Interviewer: The surface this binder covers combines helices with an N-terminal loop, and offers aromatic side chains alongside several arginines. It belongs to a group II intron maturase-specific domain-containing protein from Actinomycetes.

The target sequence is: MMFTAFLPAISNQALKRLSKTVRSWGLHRRTAQESSDLARTVNPVVRGWMNYYGRFYRSALYPLLDRINTYLLRWIQKKYRVGTKQALRRLARGHTSRPKYFAHWTWAAPAGARLRTTRAV

The starting design, an 88-residue minibinder, is: SELEKYLREILKRLHEAPDELFDLIEEKNLSPEVRERVQREQARFFADMGQVVDAMIKGASPEEILRKYEKAMKKKEKLIRLIEEAER

Folding the sequences together gives this model.
Amino acid sequence: MMFTAFLPAISNQALKRLSKTVRSWGLHRRTAQESSDLARTVNPVVRGWMNYYGRFYRSALYPLLDRINTYLLRWIQKKYRVGTKQALRRLARGHTSRPKYFAHWTWAAPAGARLRTTRAV
Amino acid sequence: SELEKYLREILKRLHEAPDELFDLIEEKNLSPEVRERVQREQARFFADMGQVVDAMIKGASPEEILRKYEKAMKKKEKLIRLIEEAER
């Protein structure tokens, strides 16, 4: 209880470093891989970040986690050769059917899912 | 209190350790395969750090908190060796 008063939020420098890590994965370029391979790459790392940095100030991570969704969107567009609207639908369906498939989806649903399911489940 | 000061010092060190690892990683030019291995080991370190913080929040004994802290720092040391050896 008292210790939460001494826990600082994640710094901007740390957020920049996590962002560089996400960019380094090049998820959008991994069109030869399946979504399970992407999840295998992303989930252990993101779960670690959520467990440590998110313990104190969860909302500070939301922009970073949303960025991962952007890379997944681009991956769908490239792998399946579909436009943004169709890719958003596929990503939203994936989240709806398996909301924990990517670890960060428990805190940051894909944009299409949020627009479609504001009150749903 | 002395307990509160002790735990605050542990938390300070725990907070500094991720930046030290990122500094080291940024100094190296790791191959894609090595970078992914380093990132996986870094994730294990972050998970251990989370266990230390969770123990503090739940009011675990100082001995348990120290044990978890030492486990996390040992993993940090192993990760540092991995990064340094991979550059060679």
């Amino acid at each position: 209880m008292m210790f939460t008063a001494f826990l600082p939020a994640i710094s901007n420098q740390a957020l920049k470093r996590l962002s560089k890590t996400v960019r380094s994965w090049g998820l959008h370029r991994r069109t030869a891989q399946e979504s399970s391979d992407l999840a295998r790459t992303v989930n252990p790392v993101v779960r670690g970040w959520m467990n440590y940095y998110g313990r104190f100030y969860r909302s500070a991570l939301y922009p970073l986690l949303d960025r991962i969704n952007t890379y997944l969107l681009r991956w769908i567009q490239k792998k399946y050769r579909v436009g943004t609207k169709q890719a958003l639908r596929r990503l939203a369906r994936g989240h709806t059917s398996r909301p924990k498939y990517f670890a960060h989806w428990t805190w940051a649903a894909p944009a299409g899912a949020r627009l479609r399911t504001t009150r749903a489940v | 209190s002395e307990l509160e000061k002790y735990l605050r010092e542990i938390l300070k060190r725990l907070h500094e350790a991720p930046d030290e690892l990122f500094d080291l990683i940024e100094e190296k030019n790791l191959s894609p395969e090595v970078r992914e291995r380093v990132q996986r080991e870094q994730a294990r370190f972050f998970a251990d750090m989370g266990q230390v913080v969770d123990a503090m929040i739940k009011g675990a004994s100082p001995e348990e908190i120290l044990r978890k802290y030492e486990k996390a720092m040992k993993k940090k040391e192993k990760l540092i060796r991995l990064i340094e050896e991979a550059e060679r």

How do they fit together?

Designer: All structures and binding effects here are computed estimates that await experimental confirmation. Two binder helices make the contacts. The first runs along the target's N-terminal loop and brings acidic residues to its Arg17. The second sets the binder's Phe46 against the target's Gly48, Trp49, Tyr52 and Tyr53. Each candidate is compared with the parent sequence, the best design up to that point.

Interviewer: What does I57Q, in the second helix, do?

Designer: Predicted binding is improved. Ile57 rests against the target's Thr4 and Arg55, whereas glutamine only grazes Met1, Phe3, Leu7 and Arg55. The binder's Gly50 also gains a backbone hydrogen bond to Arg55. Replacing a branched, hydrophobic side chain with a flexible, polar one may let the helix settle better there. This becomes the parent sequence.

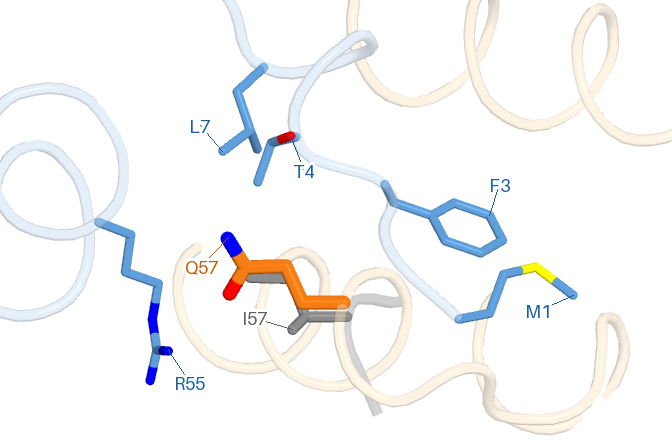
The I57Q change, with the old side chain in gray, the new one in orange, and the target's Met1, Phe3, Thr4, Leu7 and Arg55 in blue. Only one of the repeated predictions is pictured each time, with dashes for its possible hydrogen bonds; only those that persist from model to model count as bonds in the text.

Interviewer: And G50A, in the same helix?

Designer: It underperforms in silico. Alanine touches the target's Asn51, but the backbone hydrogen bond to Arg55 disappears. Alanine usually suits a helix better than glycine, yet here even a methyl group may obstruct a close approach. Gly50 stays.

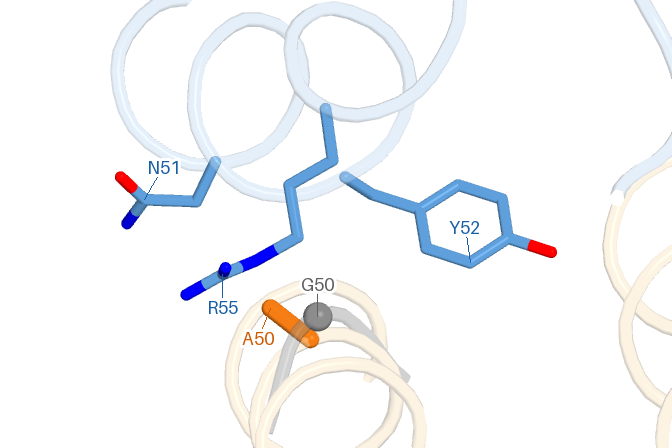
G50A near the target's Asn51, Tyr52 and Arg55.

Interviewer: What about L7M, in the first helix?

Designer: Predicted binding is essentially unchanged. The binder's leucine lies against the target's Phe3, and methionine meets Met1 instead. One hydrophobic contact seems to substitute for another, so the parent sequence keeps leucine.

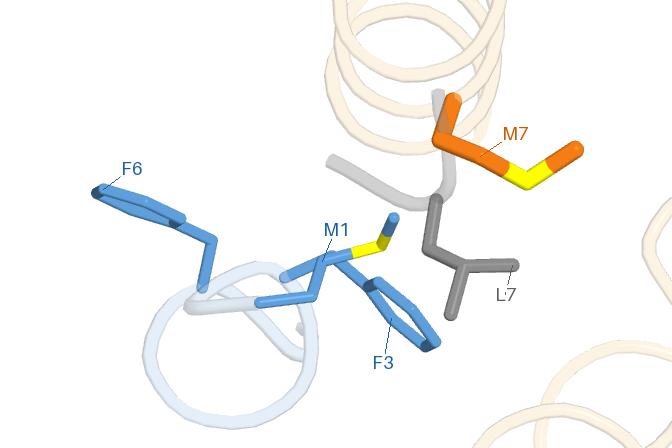
L7M with the target's Met1, Phe3 and Phe6.

Interviewer: How does E26L fare, further along that helix?

Designer: It comes out about level in the prediction. The salt bridge to the target's Arg17 is lost, and leucine leans on Lys20, whose side chain is largely hydrocarbon. Packing shifts elsewhere too: the binder's Asp19, Gln42 and Ala43 gain contact with Arg17, Val45 and Pro44 respectively, while its Gln39 and Asp54 lose their packing against Thr21 and Arg55. The gains may offset the losses. The change is not kept.

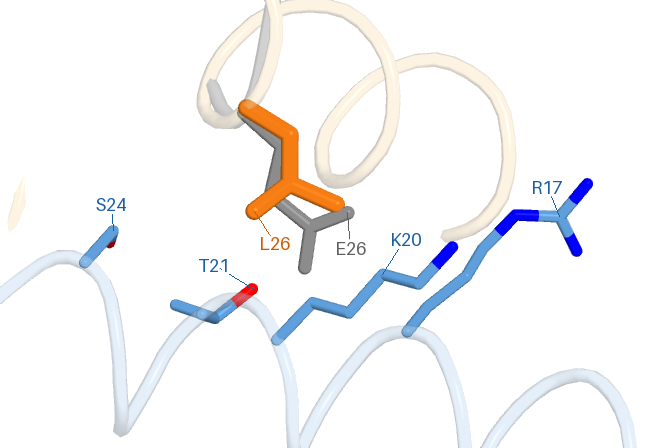
E26L, with the old binder laid onto the new pose, beside the target's Arg17, Lys20, Thr21 and Ser24.

Interviewer: And E26Q at the same position?

Designer: Predicted binding is reduced. Glutamine has glutamate's shape without its charge, and finds no lasting partner on the target. The binder's Gln39 also loses its hydrogen bond to Trp25. Giving up the Arg17 salt bridge appears costly when nothing compensates, as leucine's packing may have done. Glu26 remains.

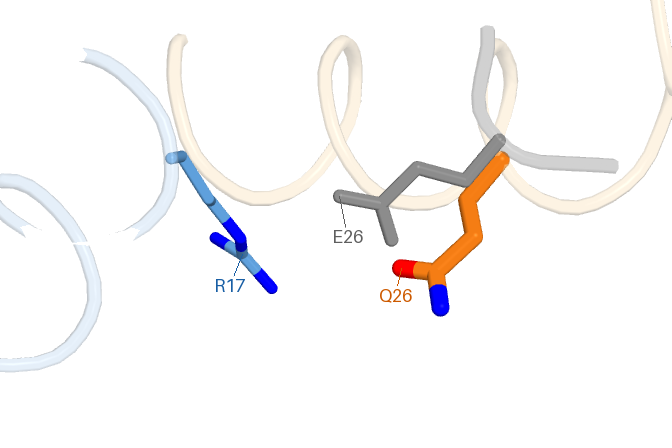
E26Q opposite the target's Arg17.

Interviewer: What happens with E36Q, in the second helix?

Designer: That candidate comes out behind in the prediction. Glu36 forms a salt bridge with Arg30 in a target loop, while glutamine merely brushes Thr41. The negative charge is probably what matters, and the parent sequence retains it.

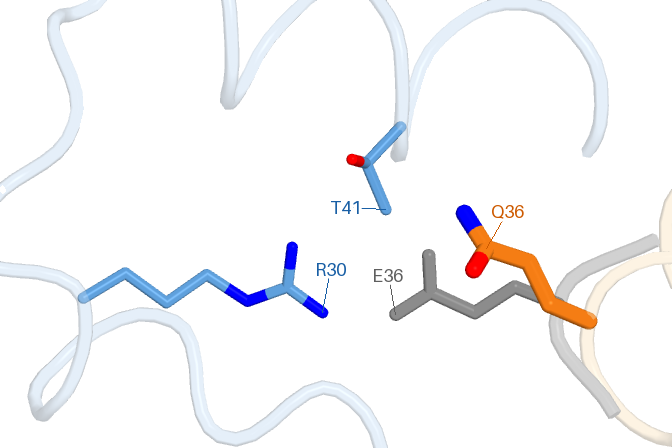
E36Q with the target's Arg30 and Thr41.

Interviewer: How about A47N, also in the second helix?

Designer: It outperforms the parent sequence in silico. Alanine makes only slight contact with the target's Gly48 and Asn51. Asparagine reaches Asn51 with a hydrogen bond, a natural pairing since each amide can both donate and accept. That bond plausibly explains the gain, and Asn47 is carried forward.

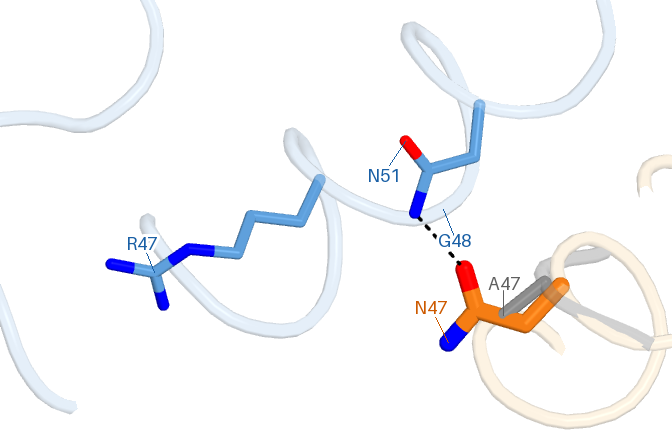
A47N facing the target's Arg47, Gly48 and Asn51.

Interviewer: What does A43M do, one helical turn earlier?

Designer: Predicted binding is sharply reduced. Alanine sits against the target's Val45, but with methionine the complex has no reliable predicted arrangement, so there are no new contacts to interpret. The likely problem is too little room for a long side chain. The change is dropped.

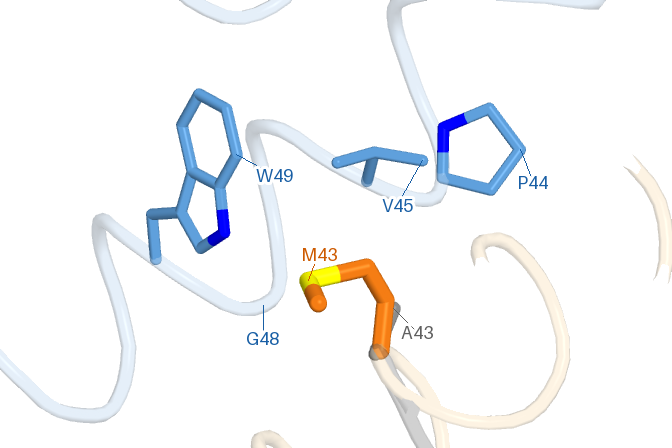
A43M with the target's Pro44, Val45, Gly48 and Trp49.

Interviewer: And M56Y, further along the second helix?

Designer: The prediction hardly moves. Methionine skims the target's Met1, Met2 and Phe3, and tyrosine skims Met2, Phe3 and Ala5. The binder's Val53 gains contact with Tyr52, and its Gln57 hydrogen-bonds to the backbone of Arg55, without a net benefit. The ring apparently finds no snug site along this loop, and Met56 stays.

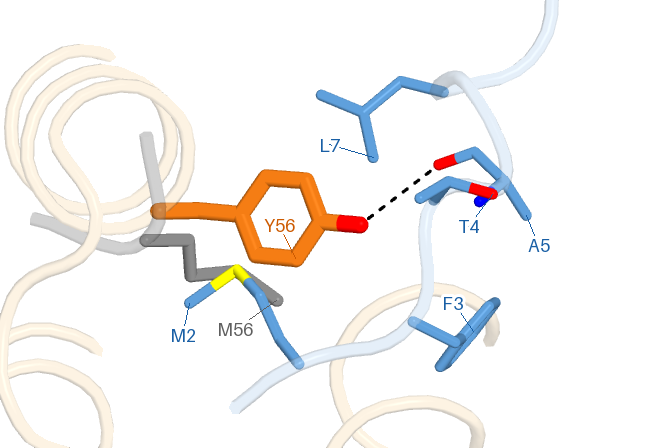
M56Y alongside the target's Met2, Phe3, Thr4, Ala5 and Leu7.

Interviewer: What is the result of A43G?

Designer: It comes out ahead in the prediction. Alanine's contact with the target's Val45 gives way to light touches on Pro44, Val45 and Gly48. Meanwhile the binder's Gln39 gains a hydrogen bond to Ser24, and its Arg40 settles against Pro44. Together with the methionine result, this suggests a tight spot where removing the side chain lets neighbors engage. Gly43 joins the parent sequence.

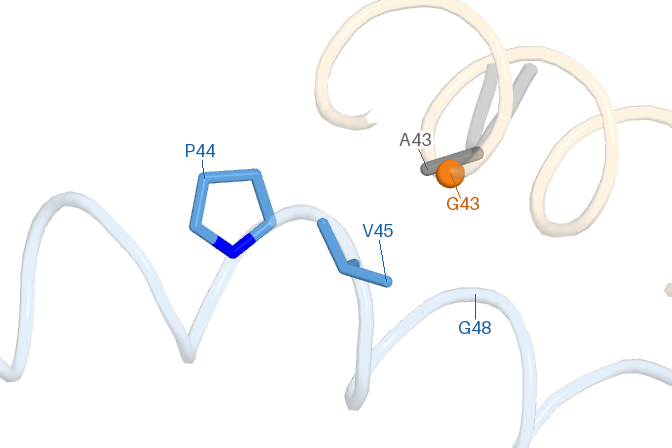
A43G against the target's Pro44, Val45 and Gly48.

Interviewer: How does Q51D, in the second helix, compare?

Designer: Predicted binding stays about the same. The binder's Gln51 has no persistent contact, whereas aspartate hydrogen-bonds to the target's Asn51, and the binder's Asn47 adds a backbone hydrogen bond to that residue. Such bonds may only repay the cost of displacing water. This candidate is not adopted.

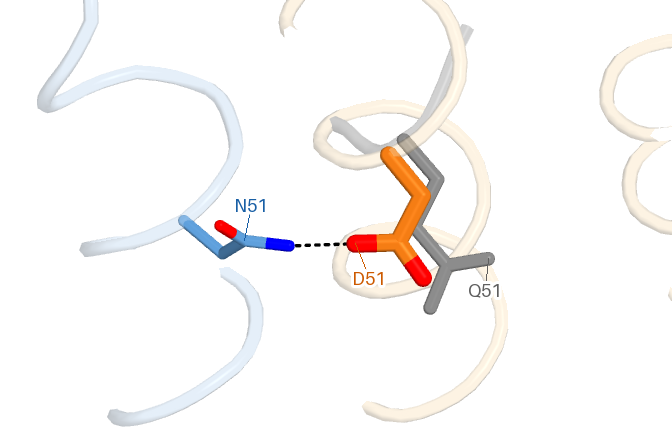
The binder's Q51D change beside the target's Asn51.

Interviewer: What about H15M in the first helix, together with E36T, G43F and F46W in the second?

Designer: The combination underperforms badly in silico. In the parent sequence, these positions provide His15's contact with the target's Pro8, Glu36's salt bridge to Arg30, Gly43's close approach and Phe46's aromatic packing. The candidate yields no trustworthy placement on the target. Crowding at position 43 and lost charge at 36 would fit earlier results, and tryptophan may be too large at 46, but no single change can be blamed. None is kept.

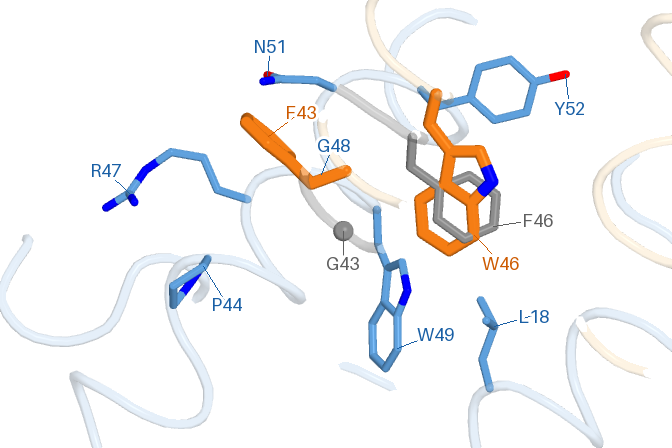
F46W and G43F among the target's Leu18, Pro44, Arg47, Gly48, Trp49, Asn51 and Tyr52.

Interviewer: And E9G and H15K in the first helix, together with M49A and Q51D in the second?

Designer: Predicted binding is improved with this set. Position 9 stays clear of the target as either residue. Lys15 lies against the target's Leu7, where histidine met Pro8. Ala49 keeps methionine's contact with Tyr52 using less bulk, and Asp51 again hydrogen-bonds to the target's Asn51, as does the backbone of the binder's Asn47. The binder's Leu11 and Pro18 also gain contact with Ala5 and Tyr52 respectively.

The helices may be seating more closely, but the credit cannot be divided, and Q51D alone makes no clear difference. All four changes enter the parent sequence.

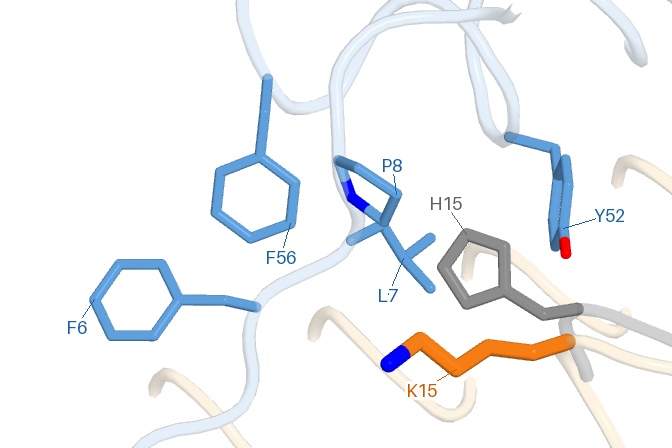
H15K near the target's Phe6, Leu7, Pro8, Tyr52 and Phe56.

Interviewer: What does R8W do in the first helix?

Designer: It performs much like the parent sequence in silico. Arginine just reaches the target's Phe3, and tryptophan lies more fully against it. Two aromatic rings are a reasonable match, so the contacts do not explain the lack of gain. Arg8 stays.

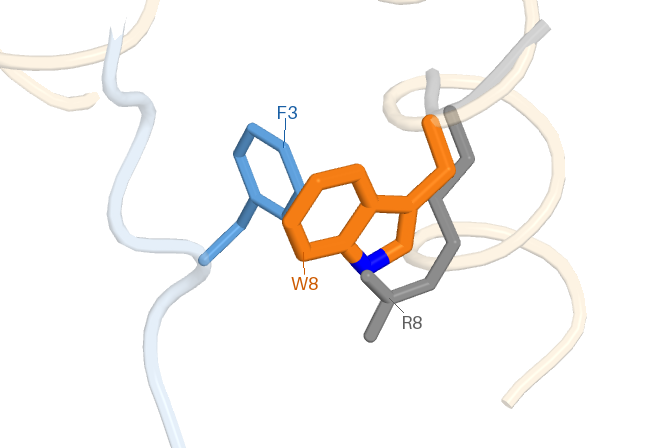
R8W next to the target's Phe3.

Interviewer: How does E26D turn out?

Designer: Predicted binding is effectively unchanged. Aspartate is one carbon shorter but still forms the salt bridge with the target's Arg17. Set against glutamine, this suggests charge matters more than exact reach. Glu26 is retained.

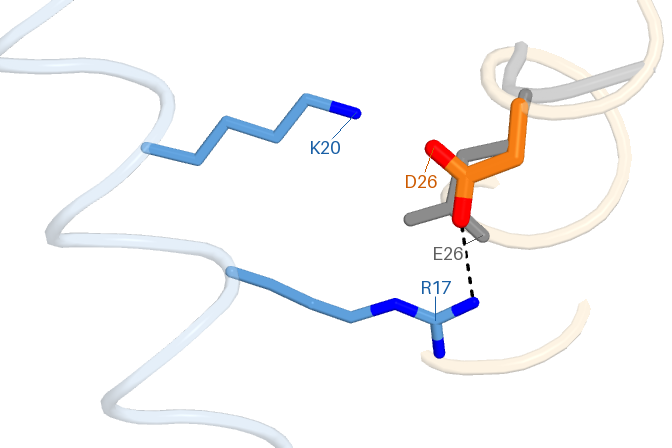
E26D with the target's Arg17 and Lys20.

Interviewer: And E36D?

Designer: It comes out neither ahead nor behind in the prediction. The shorter acid preserves the salt bridge to the target's Arg30, whose long, flexible side chain can presumably adjust. The parent sequence keeps Glu36.

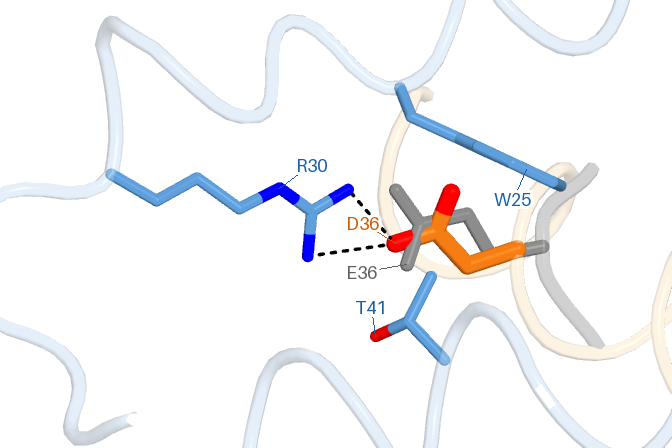
E36D with the target's Trp25, Arg30 and Thr41.

Interviewer: Which design is best overall?

Designer: The one carrying E9G, H15K, A43G, A47N, M49A, Q51D and I57Q. Its predicted binding is far better than the starting design's, and its interface is modelled with confidence.

Its sequence is: SELEKYLRGILKRLKEAPDELFDLIEEKNLSPEVRERVQREQGRFFNDAGDVVDAMQKGASPEEILRKYEKAMKKKEKLIRLIEEAER

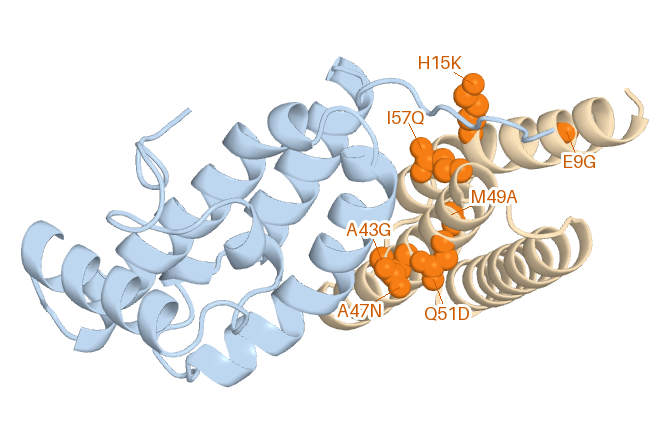
The whole final complex, with the target in pale blue, the binder in pale orange, and side chains that differ from the start as orange spheres.

Interviewer: So what does this target want from a binder?

Designer: The predictions favor a close-fitting hydrophobic center with charged and polar contacts around it. The binder's Phe46 meets the target's Gly48, Trp49, Tyr52 and Tyr53, its Phe22 meets Arg17 and Leu18, and its Val53 meets Ala5, Leu7, Arg55 and Phe56. These binder residues are never varied alone, so their importance is inferred from contacts.

Acids suit the arginines: binder positions 19, 23 and 26 pair with the target's Arg17, 36 with Arg30, and 54 with Arg55. Either glutamate or aspartate serves at 26 and 36, and leucine is tolerated at 26.

Along the second helix, the predictions favor glycine at 43 and 50, asparagine at 47 to hydrogen-bond with the target's Asn51, and glutamine over isoleucine at 57. The binder's Gln39 adds hydrogen bonds to Ser24 and Trp25. Larger aromatics at binder positions 8 and 56 bring no predicted gain. The things to avoid are glutamine in place of the acids at 26 and 36, even a methyl group at 50, and especially bulk at 43.